The binder covers a target surface made largely of loops: a short stretch of glycine, serine and aspartate, and a proline-containing tail, bordered by strand residues and a helix bearing a tryptophan. The target is a Microcystis protein annotated as "Similarity", possibly a single domain of it, and the binder is an antibody Fv. All structures and binding changes described here are computational predictions, not experimental observations.

Target: MKKINFILSIFFLSQLGFSLPVKAQSRCQATINSIVNEIESKGVKKVIVEKGTVTNQGNPTNRKDELMLLLSSYLDNTGTSGDQRSGWIVSNIMASRVLMKSYADRIVSNCQDIAVVAFVAGGSDWRIEFAIQSDGKTQERTECIQPDDPLTPNWNQMSSCH

Starting design: VH: EVQLVQSGAEVKKPGESLKISCKGSGYNFRYYGIGWVRQMPGKGLEWMGMIYLLDSIIRYSPSFQGQVTISADKSITTAYLQWSSLKASDTAMYYCARGSTRGGKGGLDPWGQGTLVTVSS VL: DIVMTQTPLSSPVTLGQPASISCRSSQSFPPNPPPSFFSWLQQRPGQPPRLLIYKISDRFSGVPDRFSGSGAGTDFTLKISRVEAEDVGVYYCMQVYFNIYTFGGGTKVEIK

The predicted pose of the binder on its target:
Amino acid sequence: MKKINFILSIFFLSQLGFSLPVKAQSRCQATINSIVNEIESKGVKKVIVEKGTVTNQGNPTNRKDELMLLLSSYLDNTGTSGDQRSGWIVSNIMASRVLMKSYADRIVSNCQDIAVVAFVAGGSDWRIEFAIQSDGKTQERTECIQPDDPLTPNWNQMSSCH
Amino acid sequence: EVQLVQSGAEVKKPGESLKISCKGSGYNFRYYGIGWVRQMPGKGLEWMGMIYLLDSIIRYSPSFQGQVTISADKSITTAYLQWSSLKASDTAMYYCARGSTRGGKGGLDPWGQGTLVTVSS
Amino acid sequence: DIVMTQTPLSSPVTLGQPASISCRSSQSFPPNPPPSFFSWLQQRPGQPPRLLIYKISDRFSGVPDRFSGSGAGTDFTLKISRVEAEDVGVYYCMQVYFNIYTFGGGTKVEIK
């Protein structure tokens, strides 16, 4: 530990990430970071990124991962620090379907393990899901699972909605 | 079937603490907010606040900020409403309801059956 | 702070006759951007409220077609074309704006 210099620390961290090809992981992460920065530069207070596993039936690919981007207008969980302007900005971004699809398509194009990109307005139950299709582009899930439906939805159904 | 089932009626004295519960079933609990609504005897509905489970954001009505605590335990799909020191004016029916803003519904559905809280000396 | 004002406070109605309930919001309610929504709730005697109308005019599952909603901006209306005995209860308008819920004061529909 005492002999790890700056160069050795860089190589050590790079080697810890070698569960996937380094170039593919770098391009994917760079794309995610660019999109996060674009969203935050529009006035969103914070974008929280969470990775999960897809569970819908009928996945047209071998990809297993979901990427969630949560757009927050709050700095804390009390709702009292909320900036109304940032909340308006989050709502406008979430409503801009062409923009959201463009982000989802960029993510799946540069992230070979991502099959679903989800966007969530923080402090709400507003969720939008974009699922990869056989042509490699994403499509917004518009069909909701109903209360009496099986809990394992088809590929183009949202796993939960109102 | 999507259901919210609340804890039973409570009879309390002023100054006592209380925590009532709302258990959700039949849906993916983490994707929806759970709200609490007060209805004083013979009066209308008052929104108290909401907990959103994906990011654990809690929103209070200004009238109830600092008066109650809203929380949840996702492992047992249960939301809570809690008082540290009850007042006689807290005598009311308390409902939980699931938030529903995705898909353009913008409503509260379903509702729990209600928990009657009576605070008297 | 948004205030939702309902009129009338009480609406005694003869069976089979129409009823009309008005709700006015202190703040203009645009349909965009989400999540800004307008809904109507029904509370029958001794029961919890239930969702009746959402998106200003869309009936929730199981709601009869004698119920209709309309409105824009600050002014919204719930109509019951032919009041039935089961329609007795209190009706609330509700607004969601930036995930804050506001209820109207309620309108009691009763049979005279």
């Amino acid at each position: 530990m005492k002999k790890i210099n700056f160069i050795l620390s860089i190589f050590f961290l790079s080697q810890l990430g070698f569960s996937l090809p380094v170039k593919a992981q770098s391009r994917c992460q760079a794309t995610i970071n660019s999109i996060v920065n674009e969203i935050e530069s529009k006035g969103v207070k914070k974008v929280i990124v969470e990775k999960g596993t897809v569970t819908n039936q009928g996945n047209p690919t071998n990809r297993k991962d979901e990427l969630m981007l949560l757009l927050s207008s709050y700095l804390d969980n009390t709702g009292t620090s909320g900036d109304q302007r940032s909340g308006w900005i989050v709502s406008n971004i979430m409503a801009s379907r062409v923009l959201m699809k463009s982000y989802a398509d960029r993510i799946v194009s540069n992230c070979q393990d991502i099959a679903v990109v989800a966007f969530v307005a923080g402090g709400s139950d507003w969720r939008i899901e974009f699922a990869i299709q056989s042509d490699g582009k994403t499509q917004e899930r518009t069909e909701c699972i109903q209360p009496d439906d099986p809990l394992t939805p088809n590929w183009n159904q949202m796993s939960s909605c109102h | 079937e999507v259901q919210l089932v609340q804890s039973g009626a409570e009879v309390k004295k002023p100054g006592e603490s209380l925590k009532i519960s709302c258990k959700g079933s039949g849906y993916n609990f983490r994707y929806y907010g759970i709200g609490w609504v007060r209805q004083m005897p013979g009066k209308g509905l008052e929104w108290m606040g909401m907990i959103y489970l994906l990011d654990s954001i809690i929103r209070y009505s200004p009238s109830f900020q600092g008066q109650v605590t809203i929380s949840a335990d996702k492992s047992i799909t249960t939301a809570y409403l809690q008082w540290s020191s009850l007042k006689a004016s807290d005598t009311a029916m308390y409902y939980c309801a699931r938030g529903s803003t995705r898909g353009g519904k913008g409503g509260l559905d379903p509702w729990g059956q209600g928990t009657l809280v009576t605070v008297s000396s | 702070d948004i205030v939702m004002t309902q009129t009338p406070l009480s609406s005694p109605v003869t069976l089979g006759q129409p009823a009309s309930i008005s709700c006015r919001s202190s703040q203009s309610f645009p349909p965009n951007p989400p999540p800004s929504f307008f809904s109507w709730l029904q509370q029958r005697p001794g029961q919890p409220p239930r969702l009746l109308i959402y998106k200003i005019s869309d009936r929730f599952s199981g709601v009869p077609d004698r119920f209709s909603g309309s409105g824009a901006g600050t002014d919204f209306t719930l109509k019951i074309s032919r009041v039935e005995a089961e329609d007795v209860g209190v009706y609330y308008c509700m607004q969601v704006y930036f995930n804050i819920y506001t209820f109207g004061g309620g309108t009691k529909v009763e049979i005279k």

Binder residues carry the prefix H: (heavy chain) or L: (light chain), and unprefixed residues belong to the target. Numbering runs sequentially along each chain instead of following an antibody scheme.

## Variant 1: a hydroxyl in CDR-L3

L:p.Phe98Tyr leaves predicted binding about the same. L:Phe98 rests against Gln84 and Trp88 in the target helix, whereas the tyrosine lies against Gly87. The ring appears to trade one helix contact for another, and the starting design remains the running best.

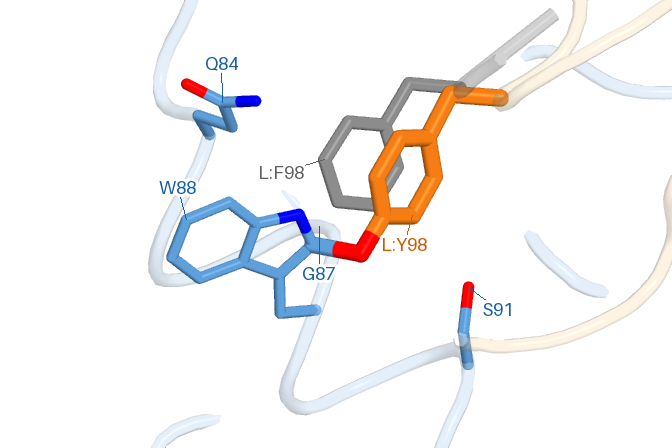
L:p.Phe98Tyr beside Gln84, Gly87 and Trp88, with the old side chain in gray, the new one in orange and target residues in blue. Each close-up shows one of several predicted models, with close polar atoms joined by dashes; a bond that most other predictions lack is treated as absent in the text.

## Variant 2: a methyl group in CDR-H3

H:p.Gly99Ala is predicted to destabilize the complex. The glycine only grazes Asp125, yet with alanine the binder cannot be placed reliably. The loop may need glycine's small size or backbone freedom here, and H:Gly99 stays.

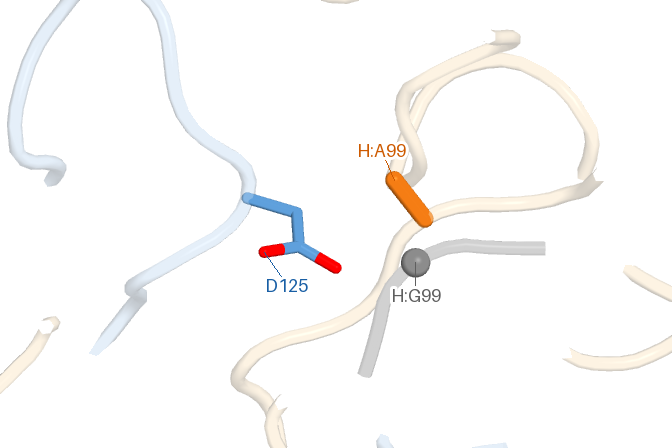
H:p.Gly99Ala next to Asp125.

## Variant 3: a charge in CDR-H2

With H:p.Leu54Asp, predicted binding is far weaker. H:Leu54 sits against Val120 on a target strand, while the aspartate variant has no dependable modelled arrangement. A likely reason is that a carboxylate is costly to strip of water and gains little from a nonpolar neighbor. Leucine is retained.

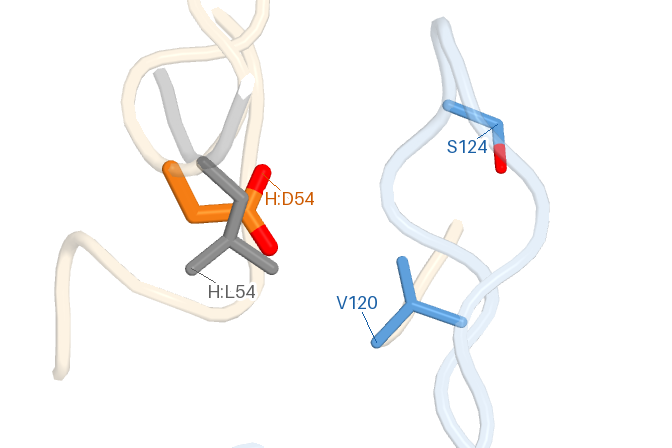
H:p.Leu54Asp near Val120 and Ser124, with the variant laid onto the earlier design's pose.

## Variant 4: an amide in CDR-H3

H:p.Arg102Asn is predicted to be helpful. The arginine lies along Met158 and Cys161 in the target's tail, and the shorter, neutral asparagine instead forms a hydrogen bond with Ser160. A compact polar group seems to suit this site better than a long cation. This variant becomes the running best.

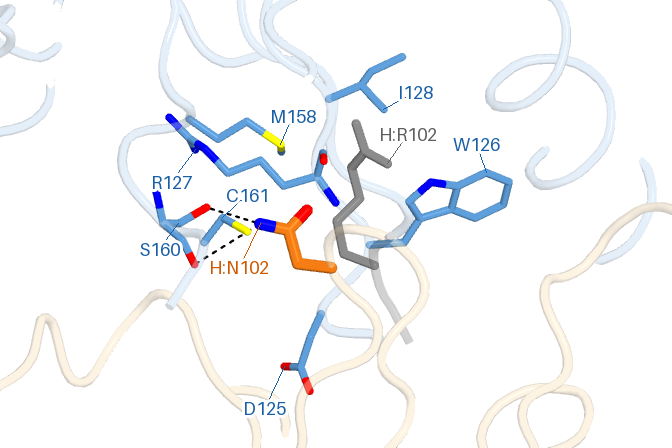
H:p.Arg102Asn among Arg127, Met158, Ser160 and Cys161.

## Variant 5: changes across three loops

The combination H:p.Tyr52Glu + H:p.Ser100Arg + L:p.Phe98Val is inferior by the score. In the running best, H:Tyr52 covers Gly123, Ser124 and Asp125, the H:Ser100 backbone hydrogen-bonds to Asp125, and L:Phe98 meets Trp88. The variant's placement is too uncertain to assign new contacts. Removing two aromatic rings plausibly costs packing, but no single mutation can be blamed, and none is kept.

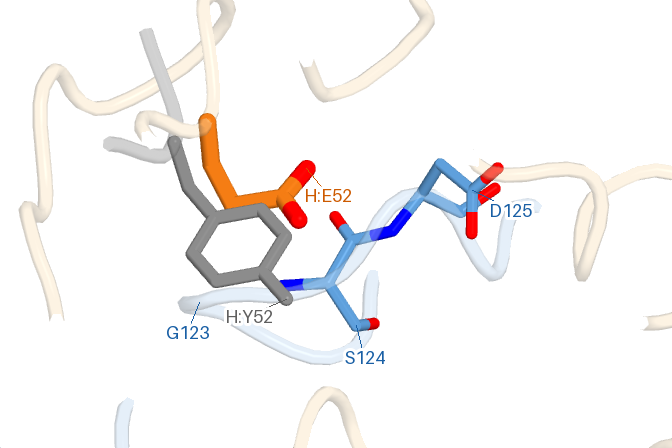
H:p.Tyr52Glu beside Gly123, Ser124 and Asp125.

## Variant 6: a ring in CDR-H2

Predicted binding is stronger with H:p.Ile57Phe. Phenylalanine keeps the isoleucine's contacts with Tyr74, Asn77 and Gly123 and also reaches Gly79. Elsewhere, H:Arg59 gains a hydrogen bond to the Gly79 backbone, while L:Asn99 loses contact with Ser124. The broad ring probably covers this patch more fully than a branched side chain, and it is carried forward.

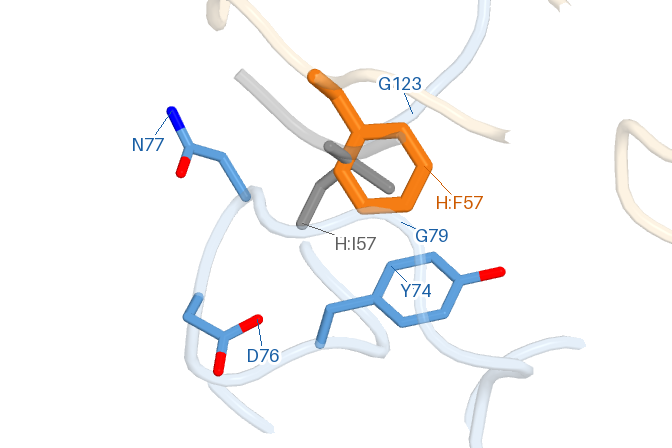
H:p.Ile57Phe with Tyr74, Asn77, Gly79 and Gly123.

## Variant 7: a longer amide in CDR-H1

H:p.Asn28Gln is predicted to be harmless but brings no gain. H:Asn28 has no consistent target partner, and glutamine merely brushes Ser159, while H:Phe57 picks up Thr78. These additions are apparently too marginal to matter, so the running best stands.

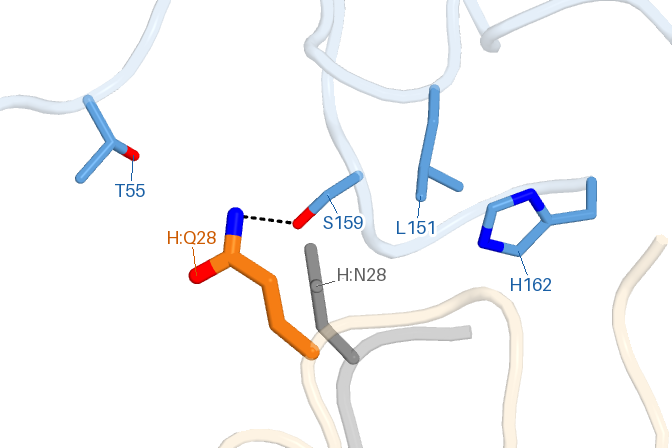
H:p.Asn28Gln near Thr55, Leu151, Ser159 and His162.

## Variant 8: an aromatic in CDR-L1

By the score, L:p.Pro33Phe is about level with the running best. The proline here touches Ala95. Phenylalanine keeps that contact and adds Trp88, which L:Tyr97 now meets as well. The contacts do not explain why this extra packing yields nothing, and the variant is set aside.

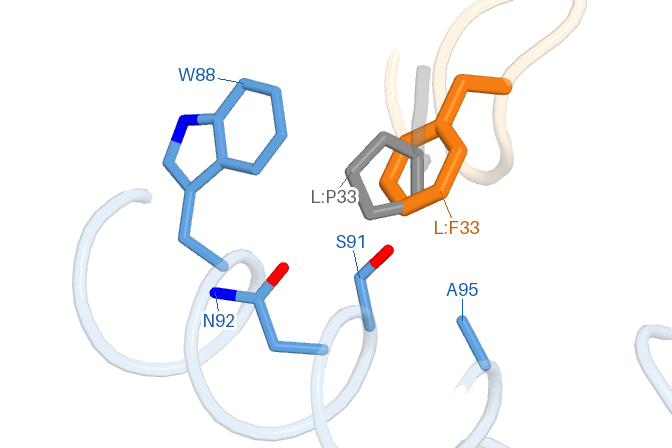
L:p.Pro33Phe beside Trp88, Ser91, Asn92 and Ala95.

## Variant 9: a cation in CDR-H1

H:p.Asn28Arg is predicted to stabilize the complex. Where asparagine has no lasting contact, arginine stretches across Leu151, Pro153 and Ser159, and H:Lys105 gains a hydrogen bond to the His162 backbone. Since glutamine only skims this surface and the arginine forms no salt bridge, reach and packing are the likelier explanation than charge. H:Arg28 joins the running best.

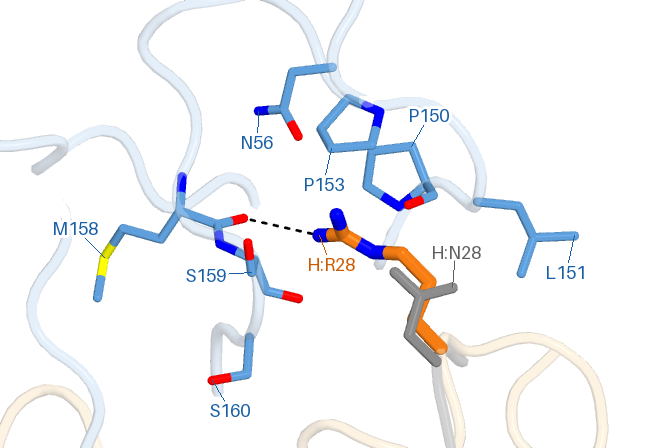
H:p.Asn28Arg with Leu151, Pro153 and Ser159.

## Variant 10: CDR-H1 and CDR-H3 together

H:p.Arg28Met + H:p.Thr101Asn + H:p.Asn102Phe leaves predicted binding essentially unchanged. Methionine gives up the arginine's packing for glancing contacts with Ser159 and His162. H:Asn101 keeps the backbone hydrogen bond to Asp125 but lacks the threonine's side-chain bond. H:Phe102 exchanges the asparagine's contacts with Arg127, Met158 and Ser160 for packing against Asp125 and Trp126 and a backbone bond to Asp125.

The H:Gly103 backbone also replaces that of H:Ser100 as a partner of Asp125, and H:Lys105 releases His162. Gains and losses may cancel, and the set is not adopted.

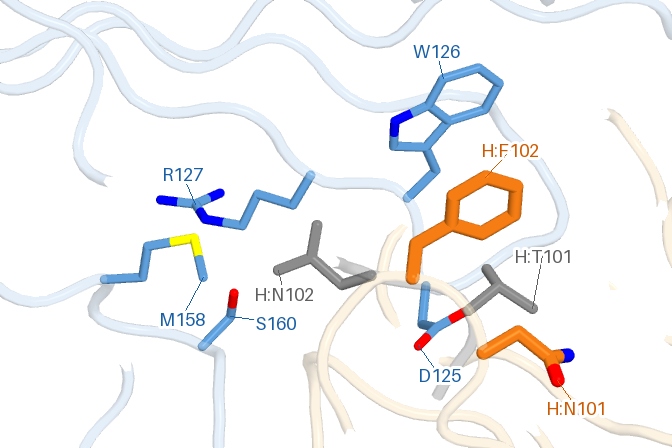
H:p.Thr101Asn + H:p.Asn102Phe among Asp125, Trp126, Arg127, Met158 and Ser160.

## Variant 11: a reversion in CDR-H3

H:p.Asn102Arg is predicted to be harmful. In the running best, H:Asn102 hydrogen-bonds to Ser160 and the Arg127 backbone and lies against Arg127 and Met158. Arginine keeps the Ser160 bond and the Met158 contact and reaches His162, but no longer engages Arg127. The Ser160 bond alone therefore cannot explain the preference for asparagine, which may reflect the easier fit of a neutral residue beside Arg127. Asparagine stays, in agreement with variant 4.

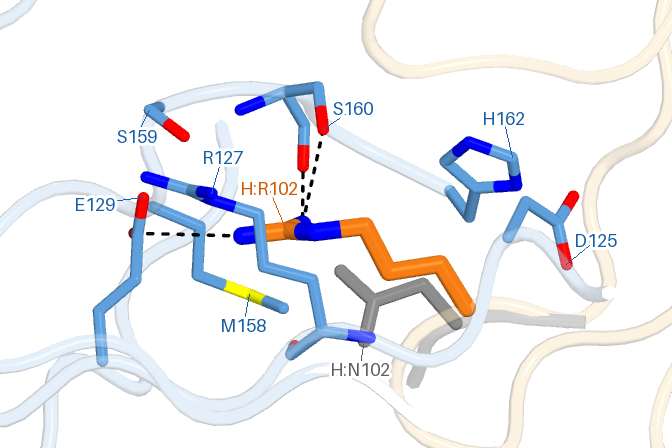
H:p.Asn102Arg near Arg127, Met158, Ser160 and His162.

## Variant 12: a smaller side chain in CDR-H1

Predicted binding becomes much weaker with H:p.Tyr31Ser. The tyrosine lies against Arg127 and Ser159, whereas serine makes only faint contact with Asp125 and Ser160. H:Thr101 loses its hydrogen bonds to Asp125 and H:Lys105 its bond to His162, although L:Phe98 gains Gln84. The ring, which is retained, seems both to supply packing and to help seat CDR-H3.

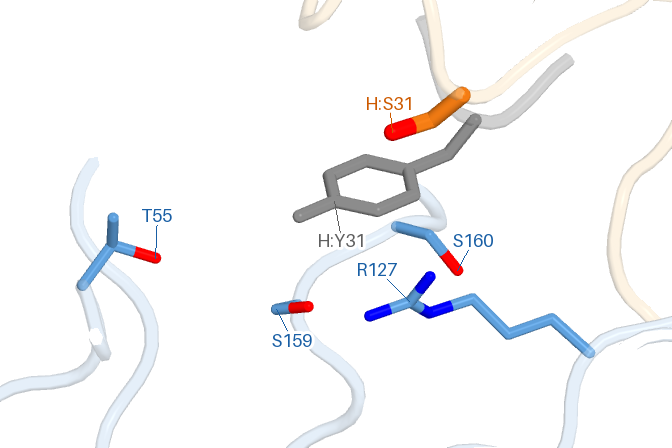
H:p.Tyr31Ser beside Arg127, Ser159 and Ser160.

## Variant 13: two glycines and a ring

H:p.Thr101Gly + H:p.Asp109Gly + L:p.Pro33Phe is superior by the score. H:Gly101 lacks the threonine's side-chain bond to Asp125 but keeps the backbone one. The backbones of H:Asn102 and H:Gly103 now bond to Asp125 too, while H:Ser100 lets go of it and H:Asn102 leaves Arg127. Neither H:Asp109 nor its replacement has a steady target contact. L:Phe33 meets Trp88, where the proline in this background has no regular partner.

Glycine may let CDR-H3 wrap more closely around Asp125. L:p.Pro33Phe alone makes no difference in variant 8, but that background differs, so the credit cannot be divided. All three mutations are carried forward.

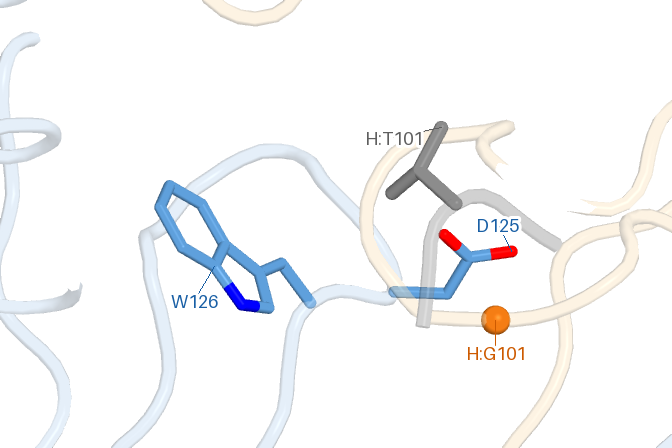
H:p.Thr101Gly next to Asp125 and Trp126.

## Variant 14: the light-chain framework

L:p.Tyr54Trp is predicted to be neutral. The tyrosine just reaches Gln146, and the larger tryptophan leans on His162. This peripheral contact appears to be worth little, and the running best is unchanged.

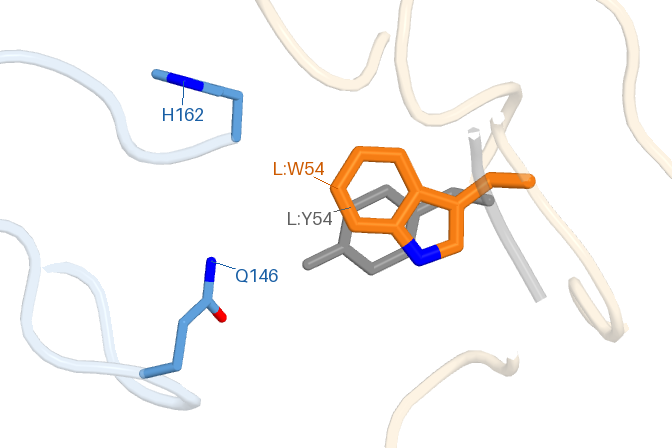
L:p.Tyr54Trp with Gln146 and His162.

## Variant 15: side chains at CDR-H3 glycines

H:p.Gly99Tyr + H:p.Gly101Tyr + H:p.Gly106Asn is predicted to destabilize the complex greatly. H:Tyr99 still grazes Asp125 and H:Tyr101 keeps its backbone bond to it, while H:Asn106 loses the glycine's light touch on His162. The backbone bond between H:Asn102 and Asp125 disappears, as does the packing of H:Tyr32 against Ser160. Separation of the like charges of H:Arg30 and Arg127 does not compensate. Added bulk probably distorts the loop, consistent with variant 2, though the three effects cannot be told apart. The glycines stay.

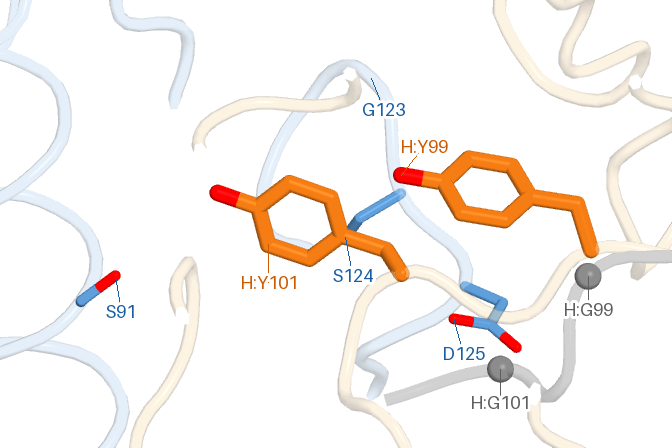
H:p.Gly99Tyr + H:p.Gly101Tyr near Ser91, Gly123, Ser124 and Asp125, with the old binder laid onto the new pose.

## The resulting design and the target's preferences

The overall best is variant 13, with far stronger predicted binding than the starting design and a confidently modelled interface. It carries H:p.Asn28Arg + H:p.Ile57Phe + H:p.Thr101Gly + H:p.Arg102Asn + H:p.Asp109Gly + L:p.Pro33Phe.

Final design: VH: EVQLVQSGAEVKKPGESLKISCKGSGYRFRYYGIGWVRQMPGKGLEWMGMIYLLDSFIRYSPSFQGQVTISADKSITTAYLQWSSLKASDTAMYYCARGSGNGGKGGLGPWGQGTLVTVSS VL: DIVMTQTPLSSPVTLGQPASISCRSSQSFPPNFPPSFFSWLQQRPGQPPRLLIYKISDRFSGVPDRFSGSGAGTDFTLKISRVEAEDVGVYYCMQVYFNIYTFGGGTKVEIK

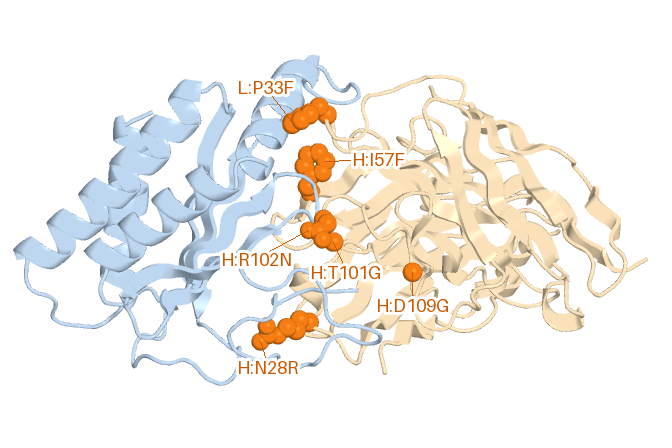
The final complex, with the target in pale blue, the binder in pale orange and side chains that differ from the start as orange spheres.

The predictions favor a glycine-rich CDR-H3 that offers Asp125 backbone hydrogen bonds from H:Gly101, H:Asn102 and H:Gly103. Around this center they favor aromatic or nonpolar packing: H:Tyr31 against Arg127 and Ser159, H:Leu54 against Val120, and H:Phe57 against Tyr74 and Gly123. The long H:Arg28 extends the interface to Pro153 and Ser159 and, in the final model, hydrogen-bonds to Thr55. H:Tyr52 covers Gly123 to Asp125, and L:Phe33 and L:Phe98 meet Trp88, although the individual value of these rings is less certain.

The predictions argue most strongly against an acidic replacement for H:Leu54, a small one for H:Tyr31, and larger residues at several CDR-H3 glycines at once. They also disfavor arginine in place of H:Asn102, and even alanine in place of H:Gly99.